# Reshaping a nanobody against an inositol monophosphatase family protein

Our target was an inositol monophosphatase family protein from Nocardiopsis. The site centred on a beta strand, bordered by loops and part of a helix.

Here is the target: PPRPAPPGRGVLTDNTPGPEGIARRVGDRFGYGGYLESGSISLKLCLVAEGSAHLFVKDVPVRDWDVAAPALVLEEVGGLVTRLDGSPFDYRGPYEHTGLVGAADPAACRAVSDWLGC

And here is the starting nanobody: QVQLVESGGGLVQAGDSLTLSCAASGRTDSVPIMGWFRQHPGKEREFVASILWSNGRTYYADSVKGRFTISRDDVKNMVYLQMNSLKPEDTAVYYCAAARVYSIDRPDLPLDYWGQGTQVTVSS

Modelled complex:
Amino acid sequence: PPRPAPPGRGVLTDNTPGPEGIARRVGDRFGYGGYLESGSISLKLCLVAEGSAHLFVKDVPVRDWDVAAPALVLEEVGGLVTRLDGSPFDYRGPYEHTGLVGAADPAACRAVSDWLGC
Amino acid sequence: QVQLVESGGGLVQAGDSLTLSCAASGRTDSVPIMGWFRQHPGKEREFVASILWSNGRTYYADSVKGRFTISRDDVKNMVYLQMNSLKPEDTAVYYCAAARVYSIDRPDLPLDYWGQGTQVTVSS
């Protein structure tokens, strides 16, 4: 089942010591006050899937092989992973994408992609 | 803007158990992690244990695994450290700590907010 972040208690994850760039903007807009630093795209998606974090958003190039398996895990537990514009990942090519939104709650995922206007 | 107050320290004998408590107040809604560090005489603070509020995931230093248990009461904003089978080398000032920003790959890194500390002394 979806796991929405409680108001004001949402946890973002990214790879910088603190929220920067798109993560900071999304965090400020949607009230994600907590932050977990972790290294790889795959690990951060797993942190969302296991419930340690609620949202991971990134606007840098990502590769199919970094996303496919952890996205399946996140979606199996009720979350959602999309491209920044909200469209689903298509692993048939191109193999590189301009970012992603991964969330424990599909509604949050869609809200973030809608706000980003991609 | 998070205040942390420890309690429960004291003098005990080797083999005894002791429970430390930490009361958190203020902007606790913005701290995903709370935990315990300790400082032995003449040494730098070292990590003991931590717990994520979101799913209760815990982390422990190798020196305390199996003997110490960290737990959390989210309603009361309390964090506890149950210390069993205490040894003289556990003697230290124990600090409750919290952070808004946390590196999950490096649980040993210092956190942002700290209590005043509570002394635990384990005599042989």

Every structure and every verdict on binding here came from computation, with nothing measured experimentally. Residues are numbered sequentially along each chain, without an antibody numbering scheme.

At the outset, the binder's CDR3 lay along that strand, with Arg100, Tyr102 and Ile104 making backbone hydrogen bonds to target Tyr35 and Glu37. CDR2 met target Glu50, Gly51 and Ser52, while CDR1 touched target Gly34. Let's compare each variant with its parent, the best design up to that point.

## W53I

With W53I in CDR2, the modelled interface held about level, and the parent stayed. The tryptophan had rested against target Pro6, Arg9 and His54, whereas isoleucine only grazed Arg9. That broad aromatic contact apparently contributed less than its size would suggest.

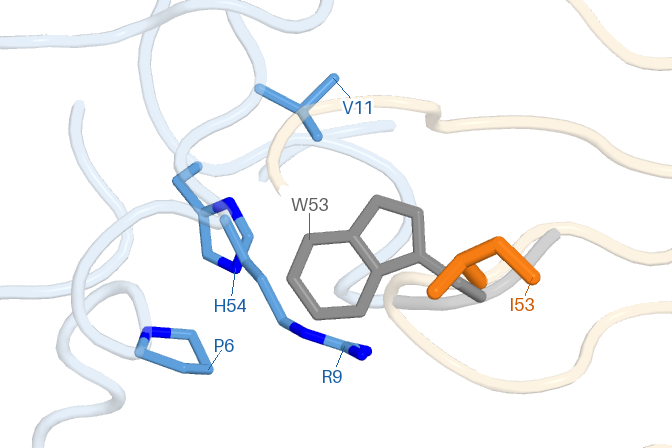
W53I is shown with the old side chain gray, the new one orange, and target Pro6, Arg9, Val11 and His54 blue. Here and below, any dashes link polar atoms that lie close in one sampled model; a bond that most other predictions lack is treated as absent in the text.

## N55H

The modelled interface deteriorated with N55H, also in CDR2. Asparagine had hydrogen-bonded to target Ser52 and the backbone of Glu50. The variant could not be placed reliably, so we can only infer that a ring was too bulky there.

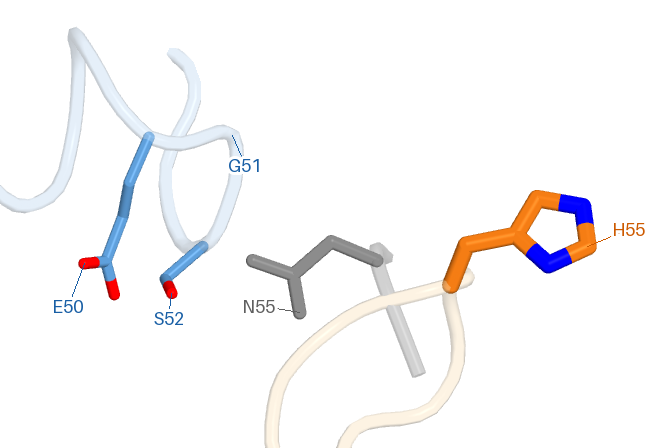
N55H is laid onto the parent's pose beside target Glu50, Gly51 and Ser52.

## P32K+R100F

Next came P32K+R100F, spanning CDR1 and CDR3, and the modelled interface deteriorated sharply. Proline had touched target Gly34, while arginine had met Gly33 and paired its backbone with Tyr35. No dependable pose emerged, and we cannot divide the blame between the replacements.

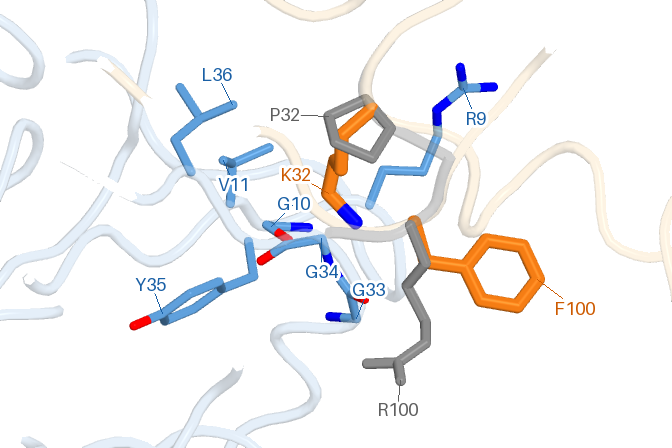
P32K+R100F is overlaid on the parent's pose near target Val11, Gly33, Gly34 and Tyr35.

## L52P

When L52P put proline into CDR2, the modelled interface deteriorated. The binder's leucine had leaned on target Ser52, and the variant's placement was uncertain. Proline restricts the backbone and lacks an amide hydrogen, so it may have distorted the loop as well as removing leucine's fit.

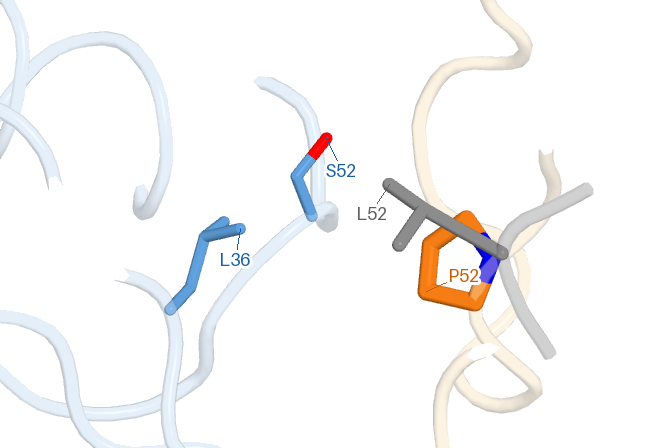
L52P appears with target Leu36 and Ser52.

## P32S

What about P32S in CDR1? The modelled interface deteriorated severely. Proline's contact with target Gly34 gave way to no clear binding arrangement. Its compact, rigid ring probably supplied a shape that flexible, polar serine could not.

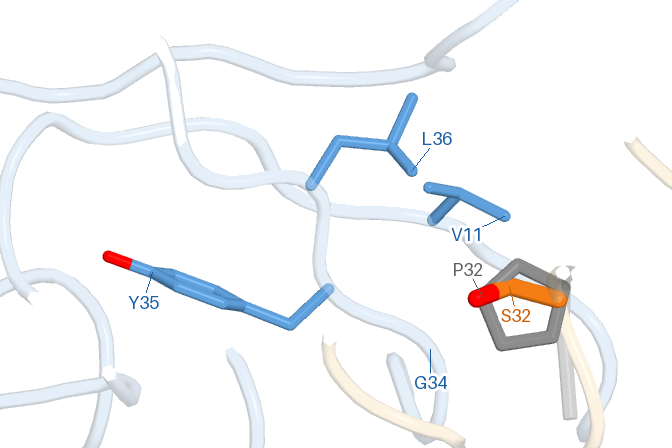
P32S is superimposed on the parent's pose by target Val11, Gly34, Tyr35 and Leu36.

## S54G

With S54G in CDR2, the modelled interface improved, and this variant became the parent. Serine had hydrogen-bonded to the backbone of target Gly51 and Ser52; glycine merely brushed Gly51.

Notice how the neighbours shifted. Binder Trp53 gained contact with target Ser52 and a hydrogen bond to His54, and binder Ser30 reached target Gly33, although binder Pro32 and Asn55 gave up some contacts. Glycine's flexibility may have let the loops settle differently.

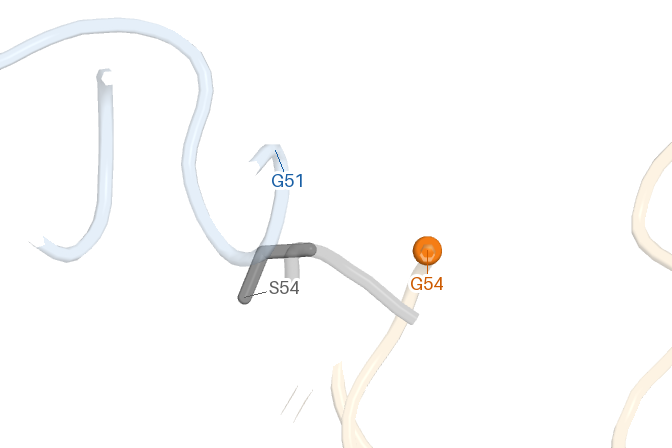
S54G is shown near target Gly51, with the old binder laid onto the new pose.

## L52F+R57S

The CDR2 pair L52F+R57S made the modelled interface deteriorate greatly. Leucine had nestled against target Leu36 and Ser52, and arginine had formed a salt bridge with target Glu50. Without a trustworthy pose, crowding by phenylalanine and loss of the charge pair both remained plausible causes.

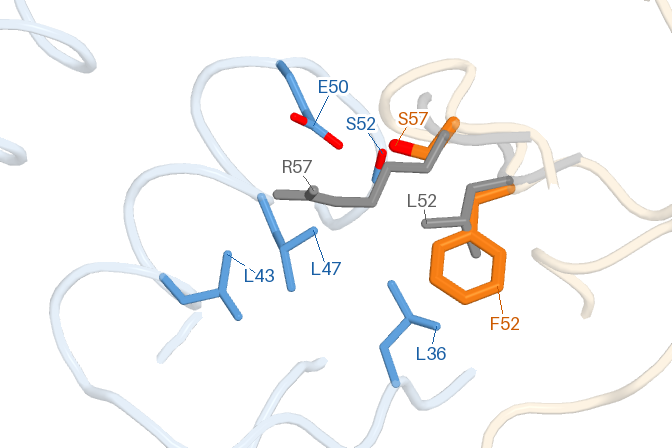
L52F+R57S is laid onto the parent's pose beside target Leu36, Leu47, Glu50 and Ser52.

## V101A

After V101A in CDR3, the modelled interface deteriorated. Alanine still touched target Tyr35, as valine had, but presumably offered it less hydrophobic surface. Elsewhere, binder Trp53 lost its contact with target Ser52 and its hydrogen bond to His54.

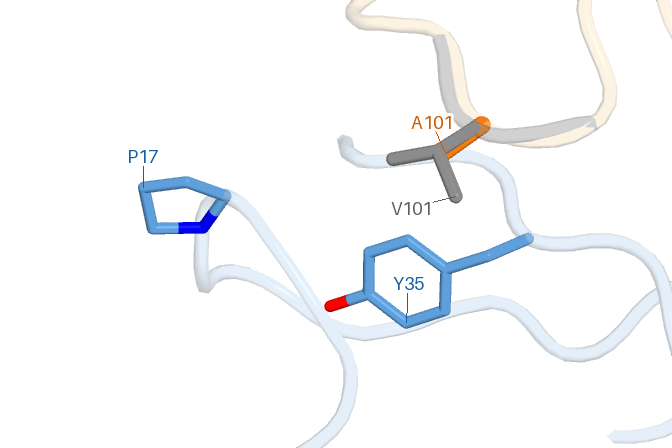
V101A appears with target Pro17 and Tyr35.

## S30R

Back in CDR1, S30R caused the modelled interface to deteriorate steeply. Serine had sat against target Gly10 and Gly33, hydrogen-bonding to the Gly10 backbone. The variant found no convincing placement. Perhaps arginine was too long for that spot, or its charge was unwelcome near target Arg9.

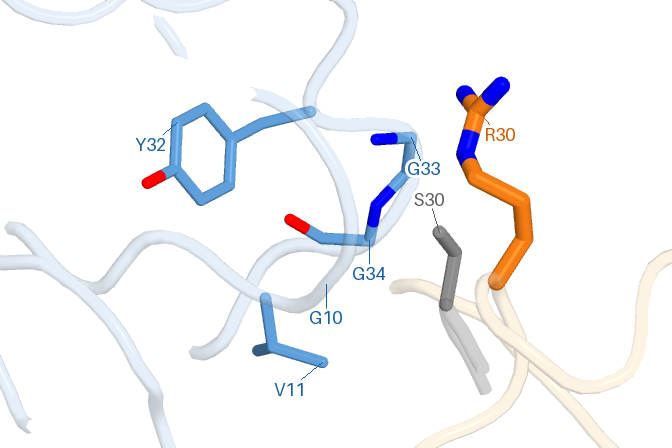
S30R is overlaid on the parent's pose near target Gly10, Val11 and Gly33.

## S30D+V101I

With S30D+V101I, the modelled interface improved, and both replacements were carried forward. Aspartate kept the contact with target Gly33 but lost serine's hydrogen bond to Gly10, while isoleucine stayed against target Tyr35. Binder Trp53 let go of target Ser52 and His54.

Those contacts hardly explain the gain. Isoleucine may have covered more of the tyrosine, or aspartate may have suited nearby target Arg9, but neither replacement was tried alone.

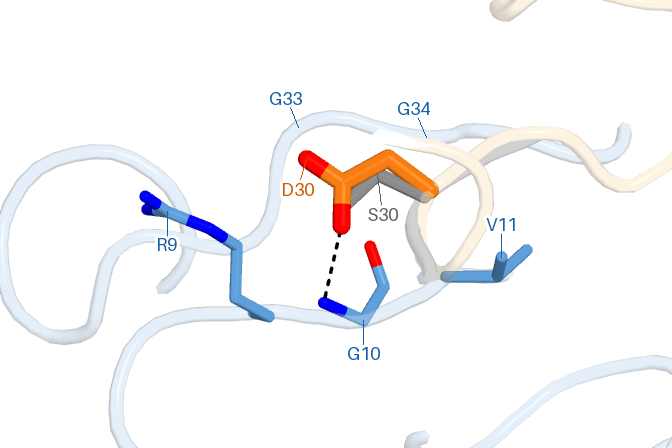
S30D is shown among target Arg9, Gly10, Val11, Gly33 and Gly34.

## N55G

The modelled interface improved with N55G in CDR2, giving us a new parent. Asparagine had lain against target Glu50, bonded backbone to backbone. Glycine instead used its backbone to hydrogen-bond with target Ser52. Taken with the histidine result, this suggested that the turn benefited from less bulk and more freedom.

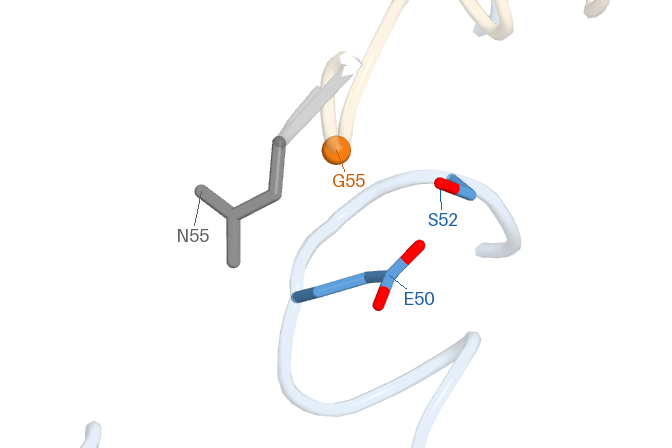
N55G appears beside target Glu50 and Ser52.

## P32F

P32F brought an aromatic ring into CDR1, and the modelled interface deteriorated drastically. By now proline was tucked against target Val11 and Leu36, while the variant had no reliable pose. Since small serine and large, hydrophobic phenylalanine both fared badly, proline's particular shape seemed to matter.

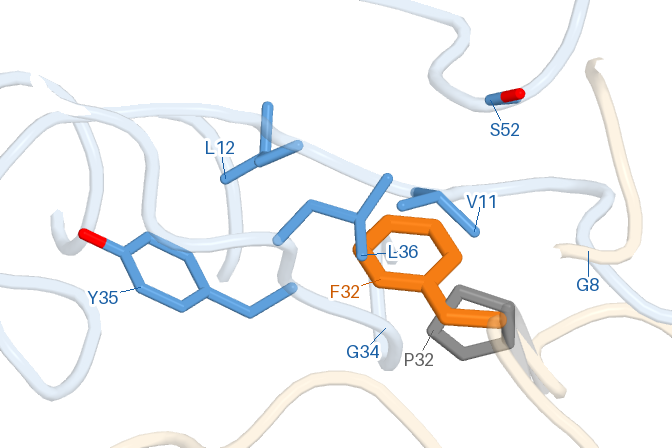
P32F is superimposed on the parent's pose near target Val11, Gly34 and Leu36.

## Y102W

Y102W in CDR3 left the modelled interface essentially unchanged, so the parent was retained. Tryptophan preserved the backbone hydrogen bonds to target Tyr35 and Glu37 and the packing against Leu36, though binder Asp30 lost a contact it had with target Gly10 in the parent. Either aromatic side chain appeared adequate.

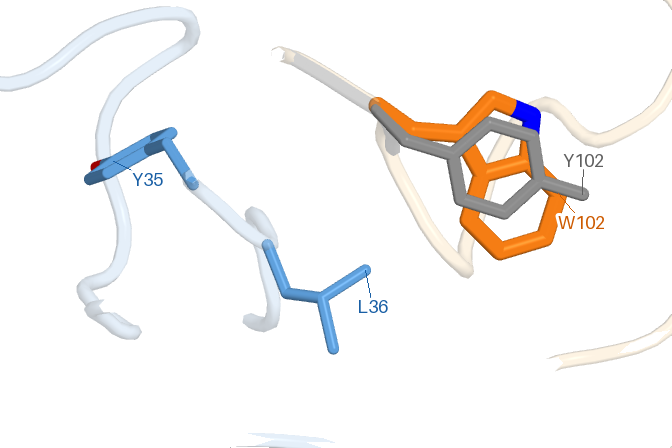
Y102W is shown with target Tyr35 and Leu36.

## D30N+G54T

Under D30N+G54T, the modelled interface deteriorated sharply. Like aspartate, asparagine touched target Gly33, and it hydrogen-bonded to the Gly10 backbone. Threonine met target Gly51 and bonded to Ser52, which glycine had only skimmed. However, binder Leu52 and Gly55 both lost their hold on target Ser52.

So new hydrogen bonds did not guarantee a gain. The lost charge, the bulkier turn, or both may have outweighed them.

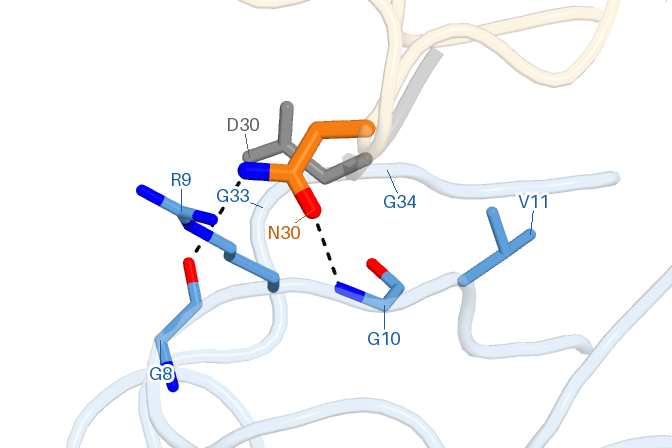
D30N appears among target Arg9, Gly10 and Gly33.

## D30T+L52M

The modelled interface deteriorated heavily with D30T+L52M. Threonine kept contact with target Gly33 but not Gly10, and methionine kept target Leu36 but not Ser52. Binder Gly55 also lost its hydrogen bond to that serine. Again, removing the negative charge coincided with a disturbed CDR2, and either could have been responsible.

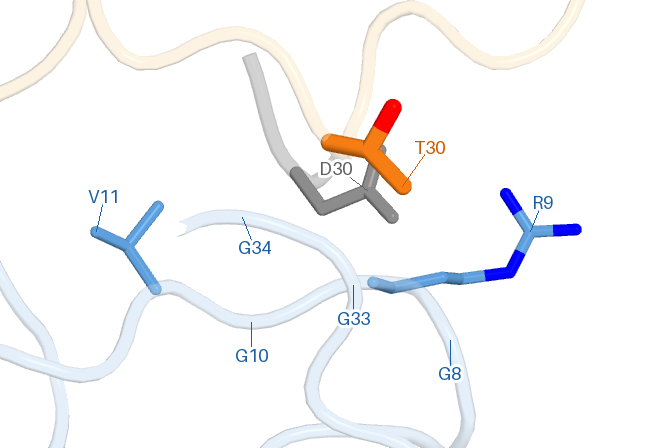
D30T is shown near target Arg9, Gly10 and Gly33.

## D30R+Y102N

With D30R+Y102N, the modelled interface deteriorated severely. Aspartate had touched target Gly10 and Gly33, and tyrosine had covered target Leu36 while pairing with the strand. The variant could not be positioned with confidence. Arginine had already fared badly at binder position 30, so the cost of losing the aromatic ring remained unknown.

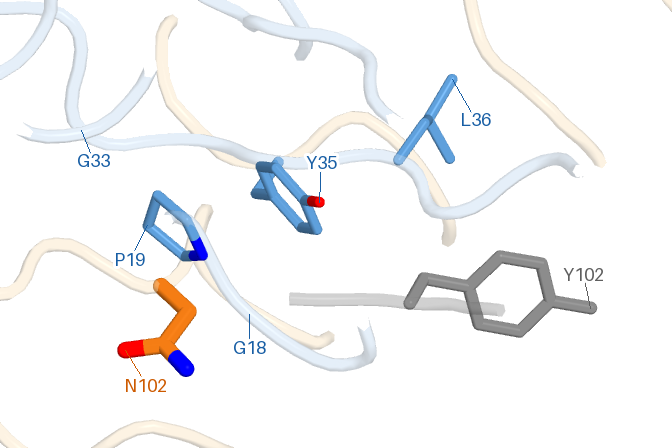
Y102N is laid onto the parent's pose near target Pro19, Tyr35 and Leu36.

## S30D+S54G+N55G+V101I

The best design overall carried S30D+S54G+N55G+V101I. Its modelled interface improved greatly over the start, although the prediction was only moderately confident.

Here is its sequence: QVQLVESGGGLVQAGDSLTLSCAASGRTDDVPIMGWFRQHPGKEREFVASILWGGGRTYYADSVKGRFTISRDDVKNMVYLQMNSLKPEDTAVYYCAAARIYSIDRPDLPLDYWGQGTQVTVSS

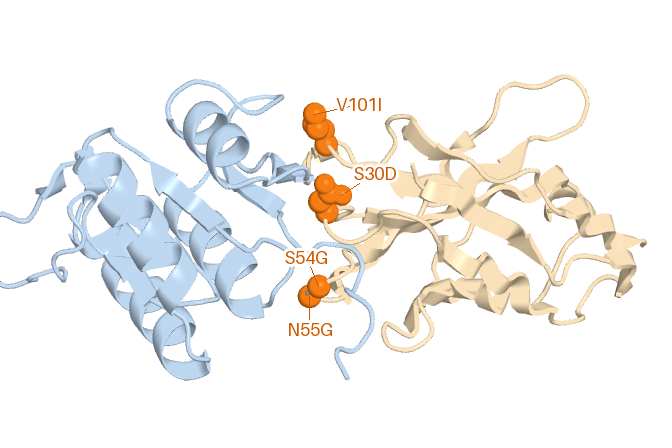
The whole final complex shows the target in pale blue and the binder in pale orange, with side chains that differ from the start as orange spheres.

So what did this target want? The predictions favored a CDR3 that paired with the target strand, using the backbones of Arg100, Tyr102 and Ile104 to bond with target Tyr35 and Glu37. A branched hydrophobic residue at binder position 101 suited target Tyr35 better than alanine, and either tyrosine or tryptophan at 102 served against target Leu36.

In CDR2, they favored glycines at 54 and 55, with Leu52 against target Leu36 and Ser52. Binder Arg57 retained its salt bridge to target Glu50, though it was never replaced alone, and position 53 tolerated isoleucine. In CDR1, they favored Pro32 against target Val11 and Leu36, and a short serine or aspartate at 30, next to the salt bridge between binder Asp29 and target Arg9.

On this computed evidence, the things to avoid in the binder were arginine at 30, added bulk in the turn at 54 and 55, and replacing Pro32 or Leu52.